# Nanobody variants against an outer-membrane lipoprotein carrier protein

The target is the outer-membrane lipoprotein carrier protein from Nevskiaceae: MKLRLFAALLGLASILPAHAEDPQTTLRKFVDGVQTLTADFSQVQSDEAGKVTGTSSGKIALSRPGKFRWTYEKPYAQLMVCDGKKIYLYDPDLAQVTVRSAEQALSGTPAALLSQKALLGDAYTLQDGGSENGASIVRLLPKSQDGDFKSIELWLSNGVPQRMRFHDQLGGKTDIRFTAIKTNPKIDAAQFSFTPPKGAEVVDGGG

The starting nanobody, numbered sequentially along its chain: QVQLQESGGGLVQPGGSLRLSCAASGTNLRFNSVGWYRQAPGKERELVASIINYFGTKYAESVEGRFTISRDNVKNTLYLQMNSLKPEDTAMYYCRDRTTGSWGQGTQVTVSS

Computed backbone of the complex, before any changes:
Amino acid sequence: MKLRLFAALLGLASILPAHAEDPQTTLRKFVDGVQTLTADFSQVQSDEAGKVTGTSSGKIALSRPGKFRWTYEKPYAQLMVCDGKKIYLYDPDLAQVTVRSAEQALSGTPAALLSQKALLGDAYTLQDGGSENGASIVRLLPKSQDGDFKSIELWLSNGVPQRMRFHDQLGGKTDIRFTAIKTNPKIDAAQFSFTPPKGAEVVDGGG
Amino acid sequence: QVQLQESGGGLVQPGGSLRLSCAASGTNLRFNSVGWYRQAPGKERELVASIINYFGTKYAESVEGRFTISRDNVKNTLYLQMNSLKPEDTAMYYCRDRTTGSWGQGTQVTVSS
Repeated sequence: MKLRLFAALLGLASILPAHAEDPQTTLRKFVDGVQTLTADFSQVQSDEAGKVTGTSSGKIALSRPGKFRWTYEKPYAQLMVCDGKKIYLYDPDLAQVTVRSAEQALSGTPAALLSQKALLGDAYTLQDGGSENGASIVRLLPKSQDGDFKSIELWLSNGVPQRMRFHDQLGGKTDIRFTAIKTNPKIDAAQFSFTPPKGAEVVDGGG
Repeated sequence: QVQLQESGGGLVQPGGSLRLSCAASGTNLRFNSVGWYRQAPGKERELVASIINYFGTKYAESVEGRFTISRDNVKNTLYLQMNSLKPEDTAMYYCRDRTTGSWGQGTQVTVSS
């Protein structure tokens, strides 16, 4: 008598995953698509157990290539400006300016990471970090084991950074969230220059 | 030239305290990422405490609550206050300027009855 084989196999072709966009293409959308950016930020630091150990907030401006202004407003005023050649670290409460070469930026600041071509260069191994709420996550693994961070995660939505997370060598985290984001606004060039205030001590930061 | 000189190590009983110092020249520790590392015999050198500028102080879980990293901006000196010391804290302790990559020569801490 007739043996009917039910071909209940047709659903197997539907389980093939869609091709994920590779991390370098995701980053390139940002680097190629955003020449200037302004935003507000909030920063939260936590220890290995997830206990909050500090919070900060302020503003960022960047202009490619390699120019940025990162302003901590709360709880303490601090300013970082890169004019493309030098980075100036200003602490008004201490009346001090530290000057470093822009090449030192890879060791120090979120704004330098976002503004530098090194984001696409040889300093990091890139990994797909998945997605969250419509943002693609790129995990950056520093090739040097001597830096401050084991890894960095960058959330990108349509080439626009939304969030950064820095994982330090001791299991702690620093989480930075951007709001009021404007892509490709006009920015006064004076935003990316810095003249030490009268009376401030200027020191070489070792670079 | 960056120079880092540790001091304050020694022999101490369990439960005791020591304060390590790291005097710096040729660099400004105030604006640098700095840390204390330790190396016990037969073990790899490990970070135990650091200051990452704008990202705050960080501690290894094994020393959290017992060790305190700090710096004196006038003296350009990094400190590690070590309280409630345990035999497993026995190690050579090194200061590092993580921004420049420079190391001190080390100071021995021995916790033994």

None of these binders has been made or tested, so all structures and binding effects are predictions.

1. Changing the binder's Phe55 to Arg, in CDR2, is predicted to weaken binding greatly. Phe55 rests against the target's Gln43, Pro110, Phe149, Phe166 and Thr174, and its backbone hydrogen-bonds to Gln45. The variant has no reliable modelled pose, probably because this largely nonpolar pocket cannot compensate for burying a charge. The starting sequence remains the working design.

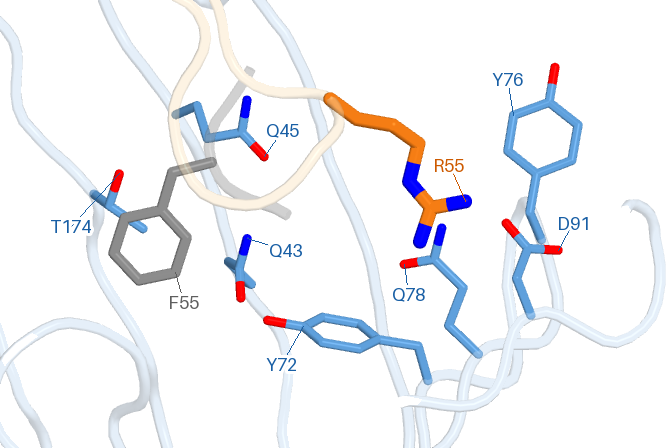
Phe55 to Arg, overlaid on the earlier pose near target Gln43, Gln45 and Thr174, with the old side chain gray, the new one orange and target residues blue. Each close-up shows one of several predicted models, with close polar atoms joined by dashes; the discussion ignores those that don't recur across predictions.

2. Phe31 to Met in CDR1, together with Phe55 to Tyr, is predicted to be very damaging. Phe31 lies against the target's Thr98, and methionine replaces its flat ring with a flexible chain. Tyrosine keeps the ring at 55 but adds a hydroxyl that may lack room or a partner. No dependable pose emerges, and either change could be responsible.

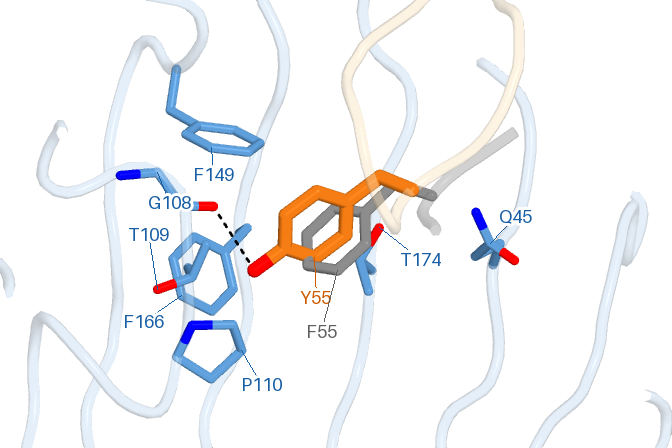
Phe55 to Tyr beside target Pro110, Phe149, Phe166 and Thr174.

3. With Ser33 to Asn, Phe55 to Lys and Arg98 to Ile, predicted binding is much weaker. Ser33 in CDR1 hydrogen-bonds to the target's Asp148, while Arg98 in CDR3 forms a salt bridge with that aspartate and a hydrogen bond to the Gly147 backbone. Isoleucine can do neither, and lysine again puts a charge at 55. The placement becomes uncertain, and these liabilities cannot be separated.

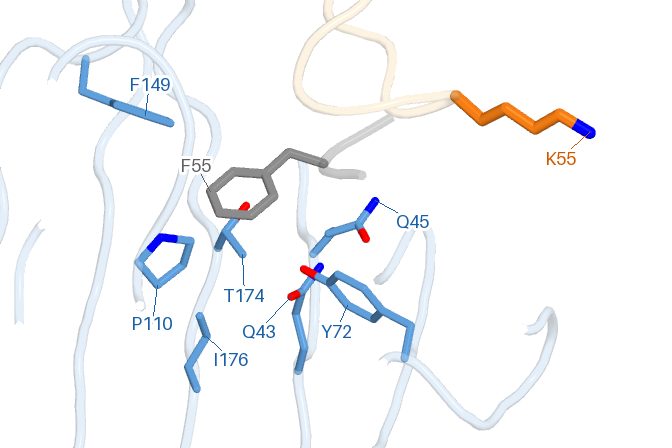
Phe55 to Lys, overlaid on the earlier pose near target Pro110, Phe149 and Thr174.

4. The variant combining Phe31 to Ser and Gly56 to Ala is predicted to bind far more weakly. Serine removes the ring that covers the target's Thr98. Gly56, in CDR2, only grazes the target's Gln45, but glycine can adopt backbone angles that strain alanine. Either loss might explain why no convincing pose is found.

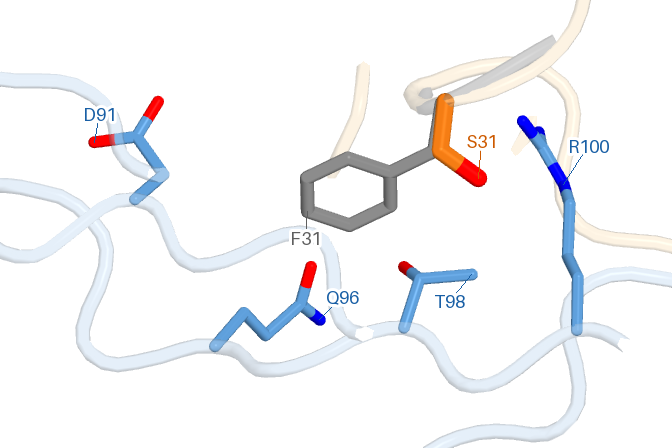
Phe31 to Ser, overlaid on the earlier pose near target Asp91, Gln96, Thr98 and Arg100.

5. Tyr54 to Pro, in CDR2, is predicted to be highly damaging. Tyr54 contacts the target's Tyr72, Gln78 and Met80, and its backbone hydrogen-bonds to Gln43. Proline is smaller, restricts the backbone and has no amide hydrogen. With no trustworthy pose, the most to infer is that the loop accommodates it poorly in this sequence.

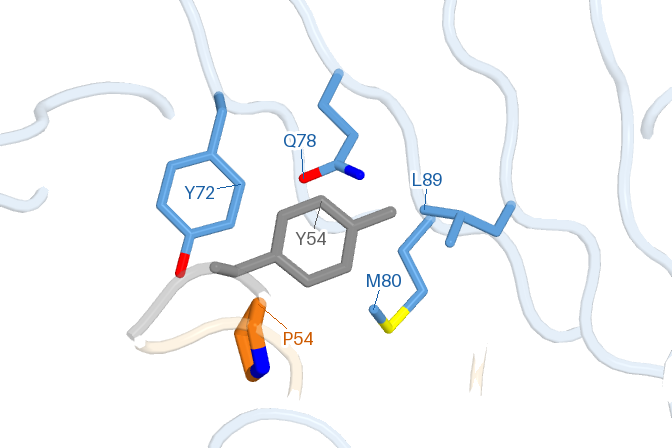
Tyr54 to Pro beside target Tyr72, Gln78 and Met80.

6. With Asn28 to Thr and Asn32 to Ser, both in CDR1, the nanobody is predicted to bind more tightly. Thr28 keeps the contact with the target's Val203 and adds a backbone hydrogen bond to Arg100. Ser32 preserves its predecessor's hydrogen bond to that arginine. The compact side chains may let the loop settle closer, although the binder's Arg96 stops packing against the target's Asp146. Both changes enter the working design.

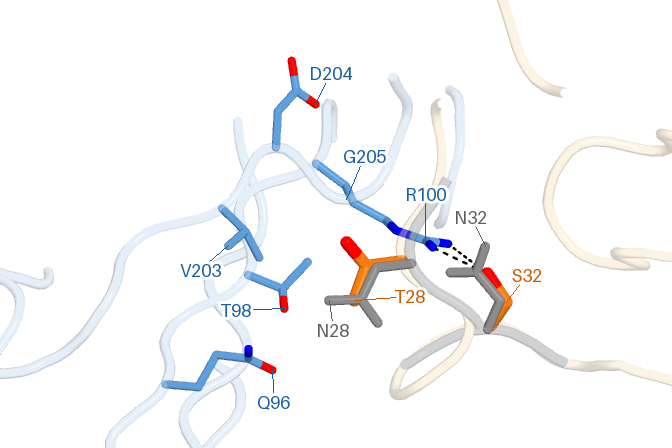
Asn28 to Thr and Asn32 to Ser near target Thr98, Arg100 and Val203.

7. Phe55 to Arg, now on the revised working design, again makes predicted binding much weaker. Here the phenylalanine also reaches the target's Ile176, alongside Pro110, Phe149 and Phe166. Arginine yields no credible pose, which suggests that the altered CDR1 cannot offset a charge in this hydrophobic pocket.

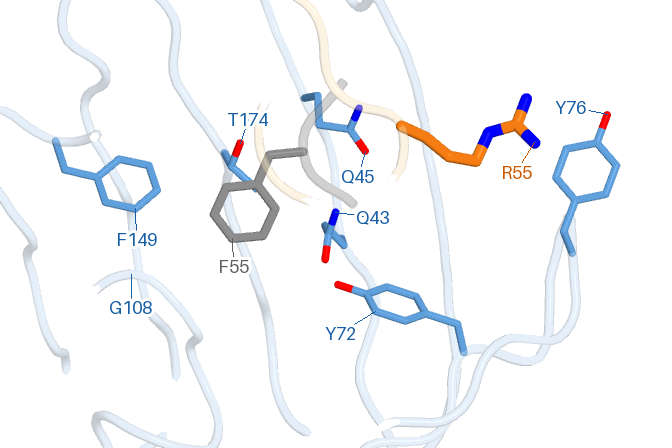
Phe55 to Arg, overlaid on the earlier pose near target Gln43, Phe149 and Thr174.

8. Arg30 to Ser in CDR1, with Tyr54 to Pro and Lys58 to Ser in CDR2, is predicted to be advantageous. Ser30 gives up a salt bridge with the target's Asp91 and contact with Leu94. Ser58 trades a salt bridge with the target's Asp168 for a hydrogen bond, still touching Leu170. Pro54 loses the target's Gln43 and Gln78, keeps Tyr72 and Met80, and gains Thr109 and Pro110.

Nearby, backbone hydrogen bonding to the target's Gln45 shifts from the binder's Phe55 to Gly56 and Thr57. The binder's Phe31 gains target Tyr90, while Arg96 loses its salt bridge to target Asp146. Since proline alone was predicted to be damaging in variant 5, its effect appears to depend on the surrounding sequence. All three changes are carried forward.

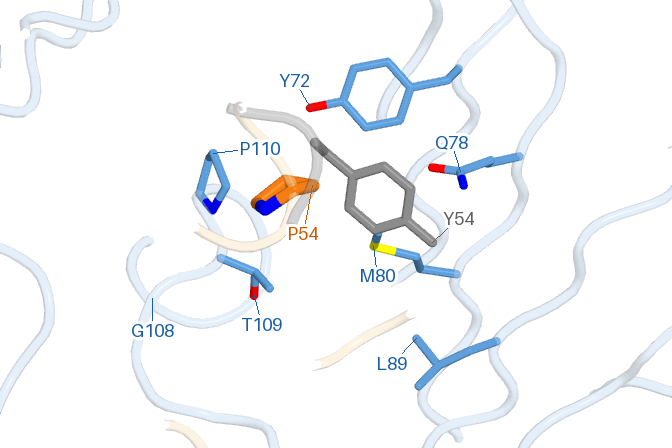
Tyr54 to Pro among target Tyr72, Met80, Thr109 and Pro110.

9. Changing Pro54 to Gly and Phe55 to Gly is predicted to weaken binding severely. The pair covers a continuous target surface, from Tyr72 and Met80 to Phe149 and Ile176. Two glycines would leave it bare and loosen the loop, which may explain the absence of a reliable pose.

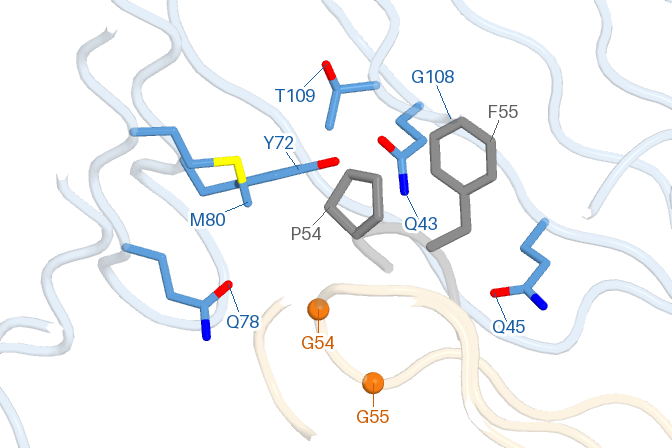
Pro54 to Gly and Phe55 to Gly, overlaid on the earlier pose near target Gln43, Tyr72 and Met80.

10. Predicted binding is far weaker with Thr28 to Leu, Phe31 to His and Ile52 to Trp. Thr28 now hydrogen-bonds to the target's Thr98, which leucine's side chain cannot do. Histidine is more polar than Phe31, which sits against target Gln78, Leu89, Tyr90 and Asp91. In CDR2, tryptophan may crowd the space Ile52 fills beside target Asp148, Phe149 and Asp168. No firm pose is available to distinguish these possibilities.

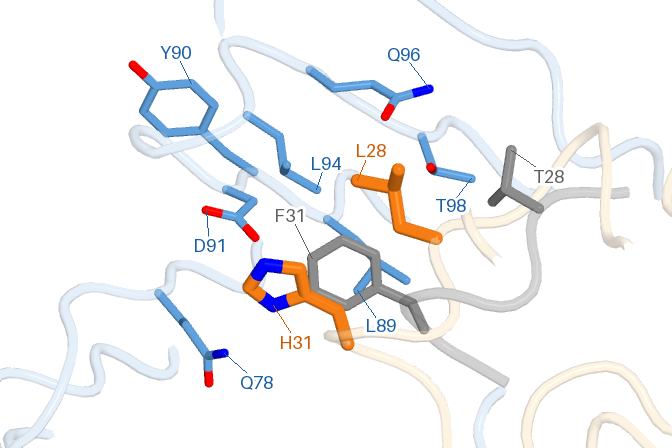
Phe31 to His and Thr28 to Leu near target Leu89, Tyr90, Asp91 and Thr98.

11. Asn53 to Leu, in CDR2, is predicted to be strongly damaging. Asparagine only brushes the target's Met80 and Thr109, and leucine sits just as loosely by Gln78 and Leu89. The binder's Thr99 gains contact with target Arg100, but CDR1 loses hydrogen bonds to target Gly205 and Arg100 and its contact with Tyr90. Leucine seems to unsettle the binder without gaining useful packing of its own.

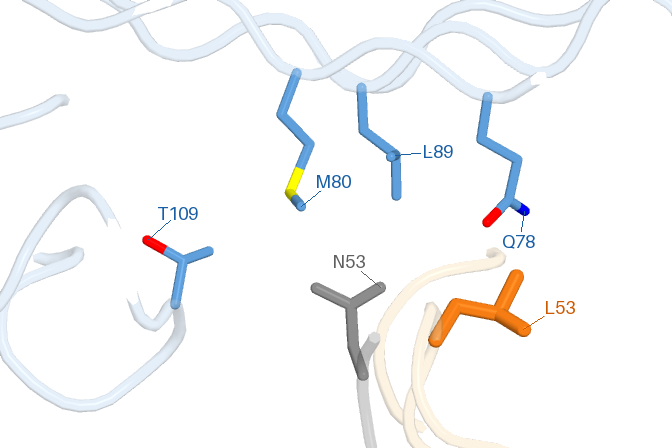
Asn53 to Leu near target Gln78, Met80, Leu89 and Thr109.

12. With Arg96 to Tyr in CDR3, the nanobody is predicted to bind much more weakly, and its placement is unresolved. Arg96 has only marginal contact with the target's Asp146 in the working design, so direct contacts do not explain the result. Lost attraction to this acidic loop is one possibility.

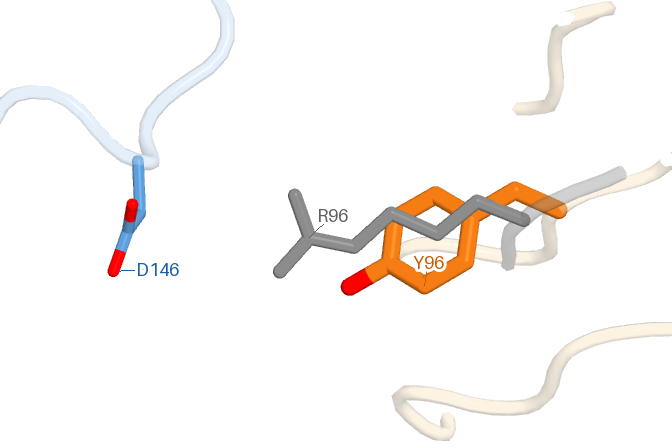
Arg96 to Tyr near target Asp146.

13. Thr27 to Gln and Thr28 to Val in CDR1, combined with Arg96 to Tyr, make predicted binding far weaker. Gln27 loses the hydrogen bond to the target's Gly205 backbone. Val28 resembles threonine in shape and touches target Val203 and Gly205, but the hydrogen bonds to Thr98, Arg100 and Gly205 disappear. The binder's Phe31 also shifts, and Tyr96 finds no lasting partner. Because the tyrosine alone was predicted to be very damaging, the CDR1 changes cannot be judged separately.

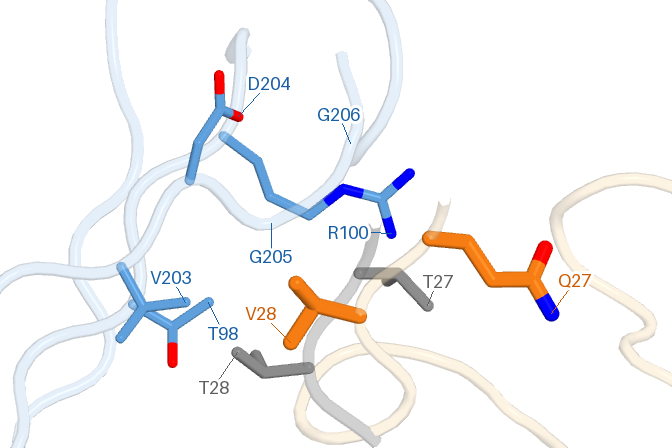
Thr27 to Gln and Thr28 to Val near target Thr98, Arg100, Val203 and Gly205.

14. With Asn53 to Phe, predicted binding is stronger. Where asparagine made only glancing contact, the ring packs against the target's Met80, Leu106 and Thr109. This apparently outweighs the binder's lost contacts with target Val203 and Asp91 and the loss of Gly56's hydrogen bond to target Gln45. Leucine is also hydrophobic, so the ring's reach and flat shape probably matter. Phe53 joins the working design.

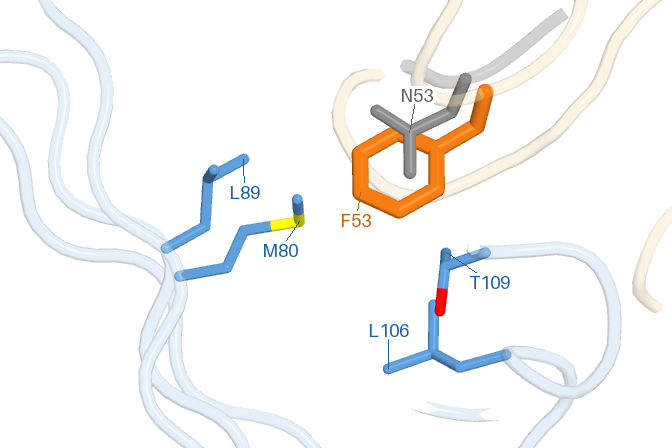
Asn53 to Phe among target Met80, Leu106 and Thr109.

15. Gly56 to Ala with Arg96 to Gln is predicted to be severely damaging. In the working design Arg96 again forms a salt bridge with the target's Asp146, which neutral glutamine cannot reproduce. Gly56 has little contact with the target's Gln45, but alanine could strain the loop. No reliable pose emerges, and neither change is isolated.

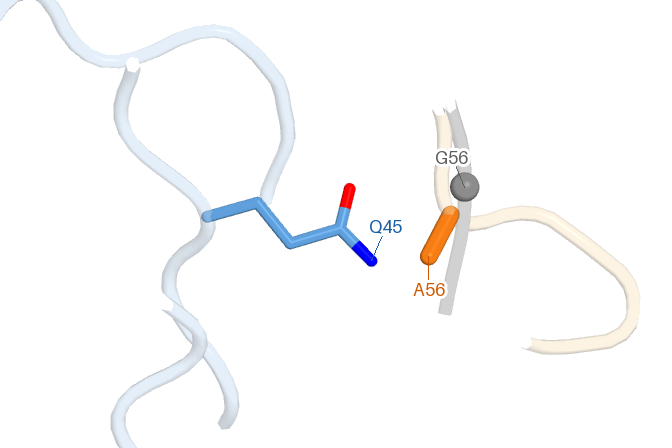
Gly56 to Ala near target Gln45.

16. The Ile52 to Arg variant is predicted to bind far more weakly. Arginine keeps the contacts with the target's Asp148, Phe149 and Asp168 and adds a salt bridge to Asp168. However, the binder's Phe53 loses target Leu106 and Thr109, and Pro54 loses target Met80. Despite some gains elsewhere, the longer side chain seems to buy its salt bridge at the expense of neighbouring packing.

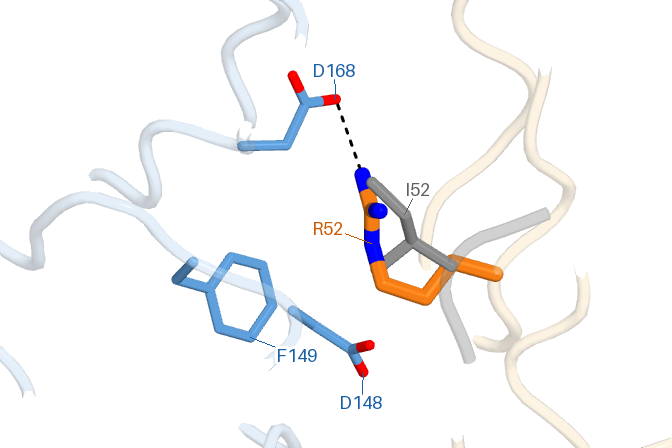
Ile52 to Arg beside target Asp148, Phe149 and Asp168.

The best design is variant 14, which carries Asn28 to Thr, Arg30 to Ser, Asn32 to Ser, Asn53 to Phe, Tyr54 to Pro and Lys58 to Ser. It is predicted to bind much more tightly than the starting nanobody, with a confidently modelled interface.

Its sequence is: QVQLQESGGGLVQPGGSLRLSCAASGTTLSFSSVGWYRQAPGKERELVASIIFPFGTSYAESVEGRFTISRDNVKNTLYLQMNSLKPEDTAMYYCRDRTTGSWGQGTQVTVSS

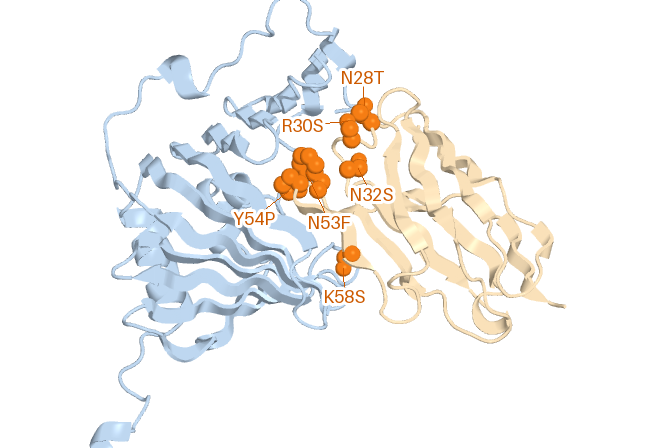
The final complex, with the target pale blue, the binder pale orange and side chains that differ from the start as orange spheres.

Against this target, the predictions favor a hydrophobic centre in CDR2. The binder's Phe55 fills the pocket formed by target Pro110, Phe149, Phe166 and Ile176, while Phe53 covers target Met80, Leu106 and Thr109. Compact, nonpolar Ile52 suits the space beside target Phe149. Pro54 fits against target Tyr72 and Met80, though it was favored only alongside other changes.

Around that centre, the predictions favor Phe31 against target Leu89, Thr98 and Arg100, and small hydroxyl side chains at binder positions 28, 33 and 58, facing target Thr98, Asp148 and Asp168 respectively. The binder's Arg96 and Arg98 complement target Asp146 and Asp148. The evidence for Phe31, the hydroxyl residues and Arg98 comes from contacts and combined changes, so it is less direct.

The predictions argue against a positive charge at binder position 55, arginine at 52, leucine at 53 and tyrosine at 96, and more tentatively against replacing Gly56. An added salt bridge is not worth having here if it disturbs the packing of CDR2.